The target is a DUF2513 domain-containing protein from Bacillota: MKRDFDLIRNILLQIEASTSTNLTIGNFIELAPENILAYHIHLIYEAGFIEAYDITCIGNNYPMYQIQWLTNAGHDYLDAVRNDNIWKDTKDNLLKIGGSASLEVIKTIASNIALKIIGL

The starting binder is a nanobody, numbered sequentially along its chain: EVQLVESGGGLVQPGRSLTLSCAASGFTVRYSLMGWYRQAPGKQRELVAAIIGNTFGVADSVKGRFTISRDNAKNSIYLQMNSLRPEDTALYYCARILNPYNPDADVWGQGTQVTVSS

In silico complex, binder last:
């Protein structure tokens, strides 16, 4: 299962927009199939981008979370990638280097694009 | 109310250093694209340095001499200016840039004067 960086960004945007501290996988069902969502929510948790409780039960095929909110690291990542035009250019640069990178590298690419646009 | 307040300007001799400060209120600098601009007499305002997240840049005209930084706890940004020259004489403004694709800043400070003279 490959990382979908569009899906990661969309999940983070939806968490930021929510006023609830009790988000679960069901809140994101419009974004992707359940197994893909569970995988990406786990990646977001592993990256330290969310505060969440592990609610995995016997019979679950994937880790399950009750999401509270974004961490500061989650906010910093999302702020770098939220602008649609910056994100498009970030993905174009990502394709030039093989189509994948760490989230920290992706954040740096997006931030450098923003600085270049304003003339630096 | 969103405000930016610059300080630290003054009269200095060529080759000396100054640090400009910009205190923000009404929003969080941590989540913002922040810049320093300057306007010399009879010239257009120009972007000197900017910071977003942990990434920053400076204009070619000041590269190697000026550094921008941010202190999230004080909700402030700084411009360290080293090896000052008479051509650095300008009114320096702190600004927030809401949209990089519309580079006119949406919030400006009042400015702080830097004068580099013998």
């Amino acid at each position: 299962m490959k990382r979908d960086f569009d899906l990661i960004r969309n999940i983070l945007l939806q968490i930021e927009a929510s006023t609830s501290t009790n988000l679960t996988i069901g809140n994101f069902i419009e974004l992707a199939p359940e197994n893909i969502l569970a995988y990406h929510i786990h990646l977001i948790y592993e990256a330290g981008f969310i505060e969440a409780y592990d609610i995995t039960c016997i019979g679950n095929n994937y880790p399950m979370y009750q999401i509270q909110w974004l961490t500061n690291a989650g906010h910093d990542y999302l702020d770098a990638v939220r602008n649609d035009n910056i994100w498009k250019d970030t993905k174009d640069n990502l394709l030039k280097i093989g189509g994948s990178a760490s989230l920290e590298v992706i954040k740096t690419i997006a931030s450098n694009i923003a600085l270049k646009i304003i003339g630096l | 109310e969103v405000q930016l307040v610059e300080s630290g300007g003054g009269l200095v001799q060529p080759g000396r250093s100054l640090t400009l400060s910009c205190a923000a209120s009404g929003f969080t600098v941590r989540y913002s694209l922040m810049g320093w601009y300057r306007q010399a007499p009879g010239k257009q305002r120009e972007l000197v340095a900017a910071i977003i997240g942990n990434t920053f840049g400076v204009a070619d005209s000041v590269k190697g001499r000026f550094t921008i930084s941010r202190d999230n706890a004080k909700n402030s940004i700084y411009l360290q200016m080293n090896s000052l020259r008479p051509e650095d004489t300008a009114l320096y403004y702190c600004a927030r840039i809401l949209n990089p694709y519309n580079p006119d800043a949406d919030v400006w400070g009042q400015g702080t004067q830097v004068t580099v003279s013998s």

The site is mostly helical, with a polar stretch from target Asn72 to Asp89 and a hydrophobic patch including Leu115, Ile117, Ile118 and the loop residue Leu120. The binder meets it with all three CDR loops and framework Leu47. All structures and effects on binding here come from computation, not experiment.

What happens with Ile52→Gln and Tyr101→Phe? In CDR2, Ile52 rests against target Ser111 and Leu115, while CDR3's Tyr101 meets target Asn83, Asn85, Ile86 and Ile117. Predicted affinity is about the same, so the parent sequence stays. Gln52 makes only faint contacts, and Phe101 keeps all of tyrosine's partners but Ile86, suggesting that the ring does much of the work.

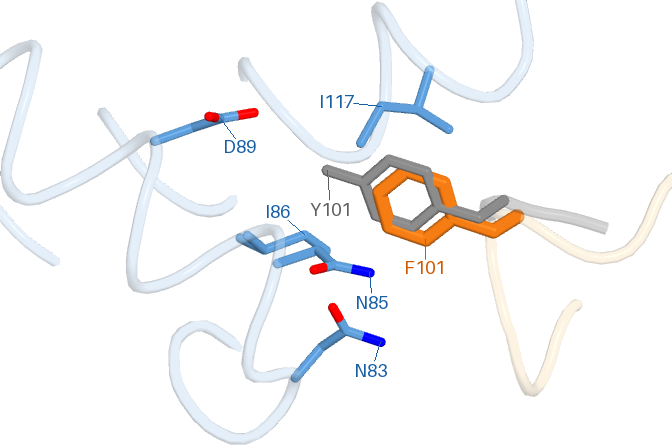
Tyr101→Phe, with the old side chain gray, the new one orange, and target Asn83, Asn85, Ile86 and Ile117 blue. Here and below, any dashes link polar atoms that lie close in one sampled model; the description keeps to bonds found in a majority of the models.

How do the CDR1 mutations Thr28→Asp and Leu33→Tyr fare? Thr28 has no stable partner, while Leu33 lies against target Ile118. This mutant is less likely to bind, by the model. Asp28 stays free, Tyr33 only grazes target Ala114, and binder Arg30 and Tyr31 lose their polar bonds to the target. The tyrosine may displace the loop, though neither mutation is tested alone.

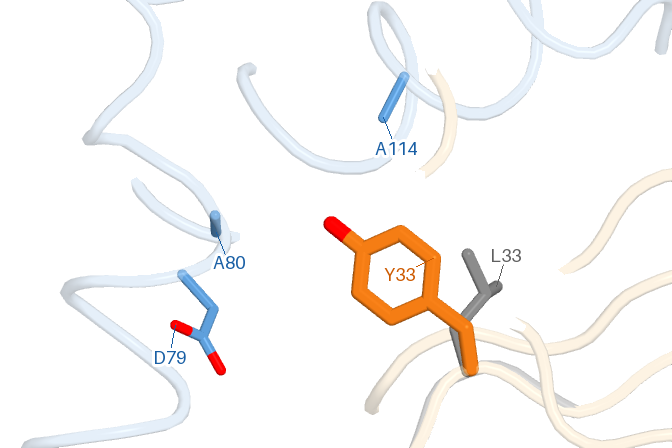
Leu33→Tyr near target Asp79, Ala80 and Ala114, with the old binder overlaid on the new pose.

What does Tyr31→Gly do? This CDR1 tyrosine hydrogen-bonds to target Asn72 and leans on His75. Predicted affinity increases, and the mutant becomes the parent sequence. Gly31 just brushes target Asp76 and Asp79, while binder Pro100 gains contact with target Ala114. Removing the bulky ring may let the binder settle more closely elsewhere.

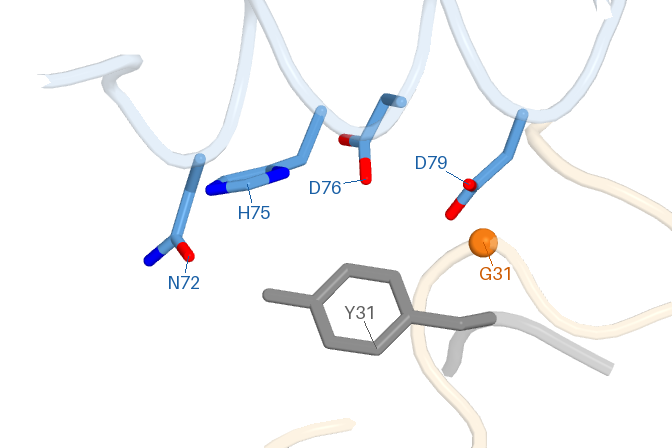
Tyr31→Gly beside target Asn72, His75, Asp76 and Asp79.

Does Val58→Ser make a difference? In CDR2, Val58 makes only glancing contact with target Leu120. Predicted affinity holds level, and the parent sequence is retained. Serine touches Leu120 just as lightly, so this side chain probably contributes little.

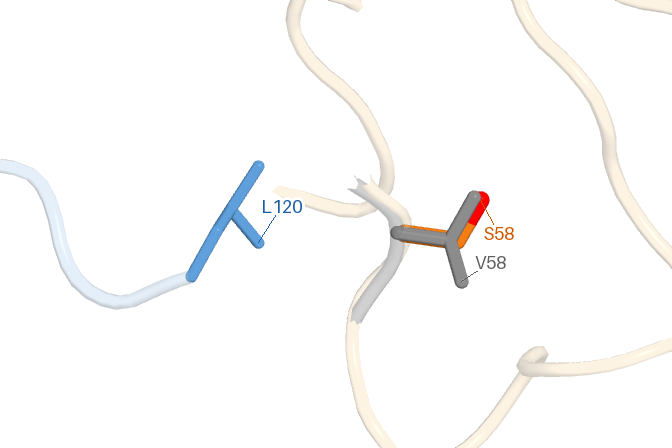
Val58→Ser beside target Leu120.

What follows from Ile52→Leu with Asn99→Phe? Ile52 contacts target Ser111 and Leu115, and CDR3's Asn99 skims target Asn83. The mutant is far less likely to bind, by the model. Leu52 keeps only Ser111, Phe99 finds no lasting partner, and binder Pro100 loses target Ile117. Weakened hydrophobic packing is a plausible cause, and either mutation could be responsible.

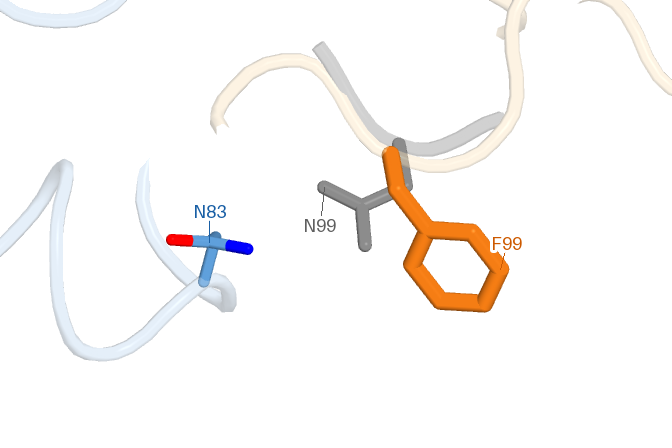
Asn99→Phe near target Asn83.

What is the effect of Gly57→Arg? This CDR2 glycine sits at the fringe of target Leu115 and Leu120. There is little change in predicted affinity, and the mutation is not kept. Arg57 lies along both leucines and hydrogen-bonds to target Asn112 and the Leu120 backbone. The cost of immobilizing a long, charged side chain may cancel those gains.

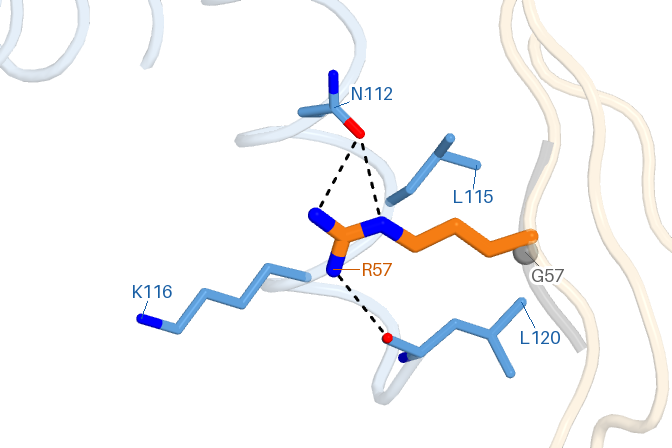
Gly57→Arg with target Asn112, Leu115, Lys116 and Leu120.

How does the binder respond to Tyr101→Lys? In the current parent sequence, the ring lies against target Asn85, Ile86 and Ile117. Predicted affinity decreases sharply. Lysine retains only Asn85, probably because a flexible, charged chain cannot cover the isoleucines as a flat ring does.

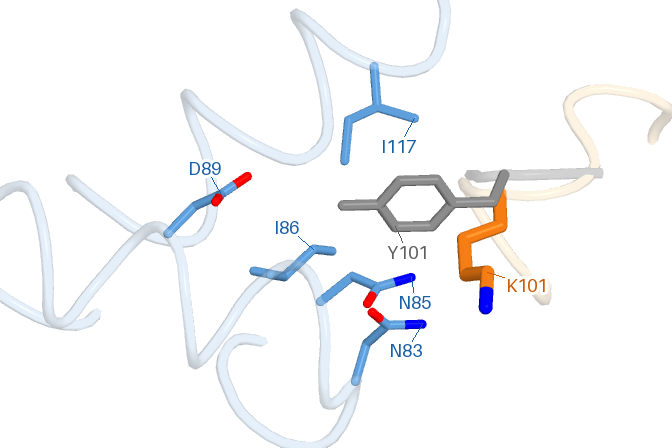
Tyr101→Lys with target Asn85, Ile86 and Ile117.

What about Arg30→Leu together with Tyr101→Trp? CDR1's Arg30 touches target Asn72 and forms a salt bridge with Asp76, while Tyr101 covers target Asn85, Ile86 and Ile117. By the model, binding becomes far less likely. The mutant cannot be placed reliably, so its contacts are unknown. Losing the salt bridge or crowding the ring's site could each contribute.

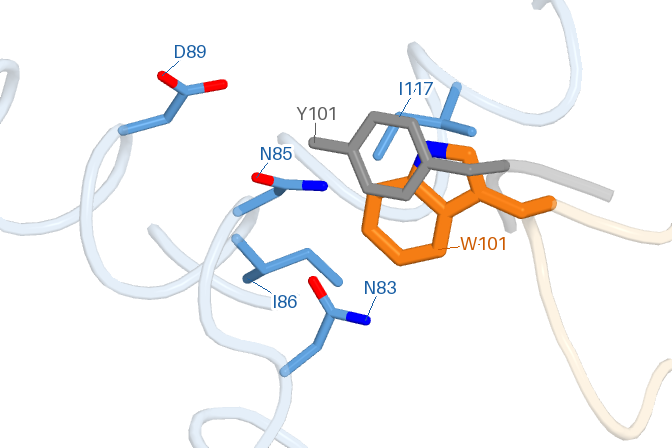
Tyr101→Trp with target Asn85, Ile86, Asp89 and Ile117.

Where do Ala59→Trp and Asn99→Thr lead? Ala59 in CDR2 grazes target Leu120, and Asn99 grazes target Asn83. Predicted affinity decreases. Both replacements keep those faint contacts, but Ile97 in the binder's CDR3 loses target Ile118. That loss may explain the decline, although the contacts do not show which mutation causes it.

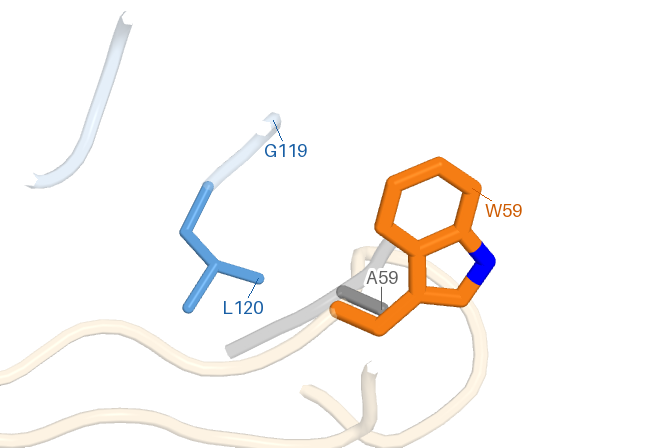
Ala59→Trp near target Gly119 and Leu120.

What comes of Leu33→Phe and Tyr101→Val? Leu33 meets target Ile118, and Tyr101 meets target Asn85, Ile86 and Ile117. The model makes this mutant less likely to bind. Phe33 reaches target Ala114, Leu115 and Ile118, and binder Pro103 also gains Ile118. However, Val101 makes only weak contacts, and binder Ile97 and Pro100 lose target Ile118 and Ile117, respectively. The CDR3 losses seem to outweigh the gains.

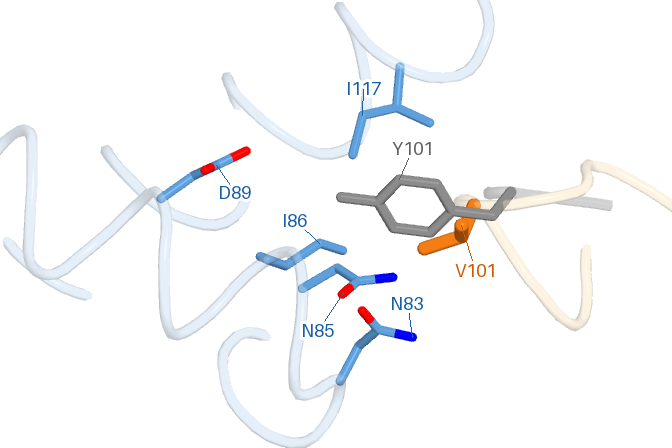
Tyr101→Val with target Asn83, Asn85, Ile86 and Ile117.

How does Arg30→His combine with Gly57→Leu? Arg30 touches target Asn72 and pairs with Asp76, while Gly57 skims target Leu115 and Leu120. The result is a large decrease in predicted affinity, with no trustworthy bound arrangement. Histidine is shorter than arginine and mostly uncharged, so a lost salt bridge is plausible, but Leu57 may share the blame.

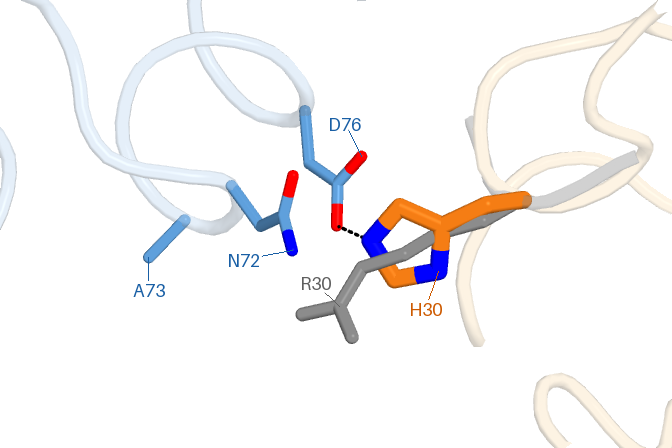
Arg30→His with target Asn72, Ala73 and Asp76.

What does Ala50→Leu bring? This CDR2 alanine lightly touches target Leu115, Ile118 and Leu120. Predicted affinity decreases steeply, and the binder's position becomes uncertain. Although leucine suits these neighbours chemically, there is probably too little room for it.

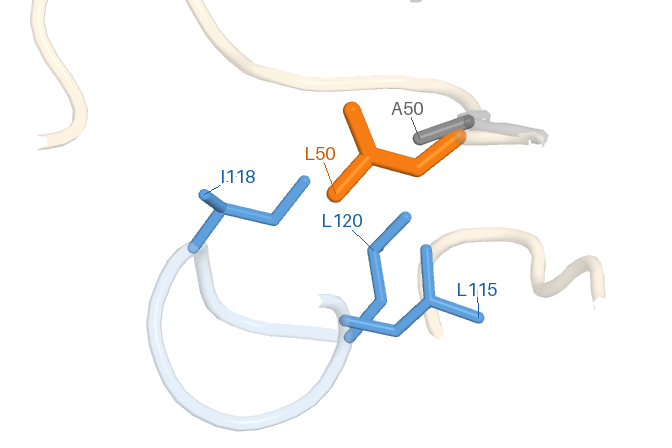
Ala50→Leu overlaid on the earlier design's pose, with target Leu115, Ile118 and Leu120.

What if Thr55→Val accompanies Gly57→Arg? In CDR2, Thr55 rests on target Ser111 and Leu115, and Gly57 borders target Leu115 and Leu120. The mutant is about as likely to bind, by the model, and the parent sequence stands. Val55 adds target Thr108, while Arg57 again hydrogen-bonds to target Asn112 and the Leu120 backbone. The added contacts do not explain the flat result.

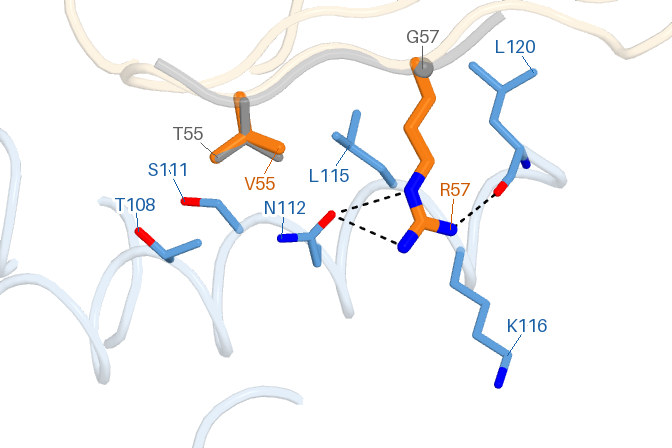
Thr55→Val and Gly57→Arg with target Thr108, Ser111, Asn112, Leu115 and Leu120.

How do Ile52→Leu and Tyr101→Thr turn out? Ile52 lies against target Ser111 and Leu115, and Tyr101 against target Asn85, Ile86 and Ile117. Predicted affinity decreases. Leu52 again loses Leu115, Thr101 keeps only Ile117, and binder Pro100 parts from that same isoleucine. Both mutations plausibly loosen the packing.

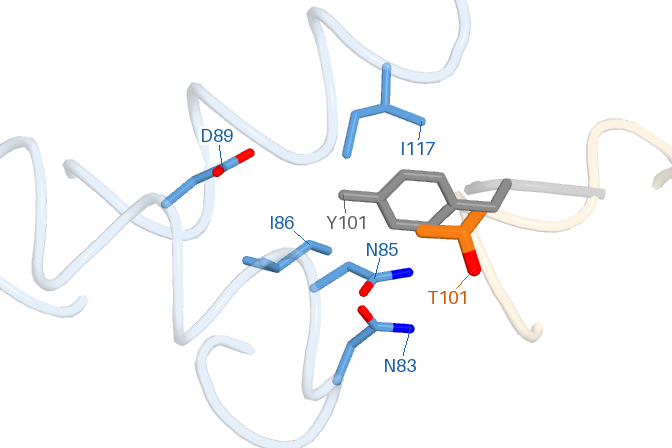
Tyr101→Thr with target Asn85, Ile86 and Ile117.

What happens with Gly53→Val and Val58→Ser in CDR2? Gly53 has no consistent partner, and Val58 brushes target Leu120. This mutant is more likely to bind, by the model, and becomes the parent sequence. Val53 now rests against target Asp76, while Ser58 still only brushes Leu120. Because Val58→Ser alone changes little, the gain probably comes from Val53 filling a gap.

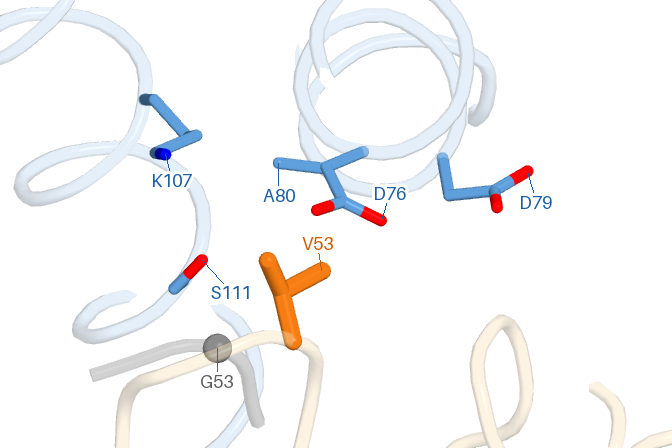
Gly53→Val with target Asp76, Asp79, Ala80, Lys107 and Ser111.

What do Ile52→Val and Asn102→Asp do? Ile52 contacts target Ser111 and Leu115, while CDR3's Asn102 has no regular partner. Predicted affinity is essentially unchanged, and neither mutation is kept. Val52 preserves both contacts, perhaps because it branches like isoleucine, and Asp102 stays free.

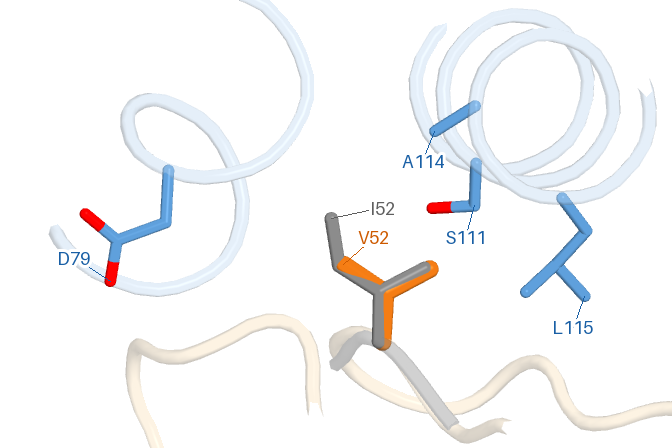
Ile52→Val with target Asp79, Ser111, Ala114 and Leu115.

The best design carries Tyr31→Gly, Gly53→Val and Val58→Ser: EVQLVESGGGLVQPGRSLTLSCAASGFTVRGSLMGWYRQAPGKQRELVAAIIVNTFGSADSVKGRFTISRDNAKNSIYLQMNSLRPEDTALYYCARILNPYNPDADVWGQGTQVTVSS

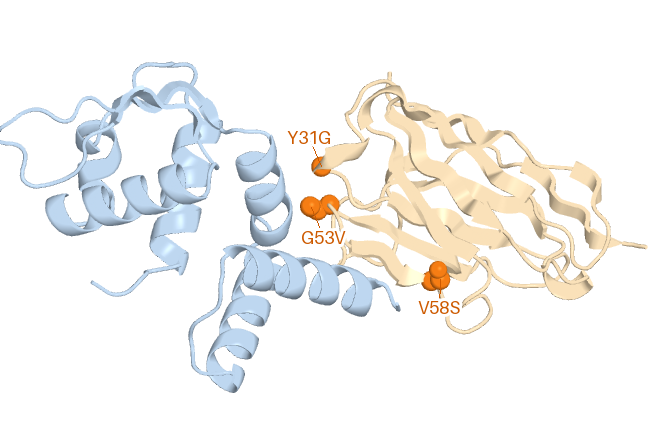
The final complex, with the target pale blue, the binder pale orange and side chains that differ from the start as orange spheres.

This design is far more likely to bind than the starting one, by the model, and its interface is predicted with moderate confidence.

The predictions favor covering the target's hydrophobic patch with binder Leu33, Leu47 and Ile97 against Ile118, and with compact branched side chains at binder positions 52 and 55 against Ser111 and Leu115. In CDR3, they favor Pro100 and a tyrosine-sized ring at 101 over target Ile86 and Ile117; in the final design, Tyr101 also hydrogen-bonds to target Asp89. Around target Asp76, they favor binder Gly31, Val53 and the salt-bridging Arg30, although that arginine is never mutated alone.

They weigh against bulk at binder position 50 and lysine at 101. Small residues at 101, aromatic rings at 33 and leucine at 52 also look unfavorable, though only in paired mutations. Extra hydrogen bonds from position 57 bring no clear predicted gain.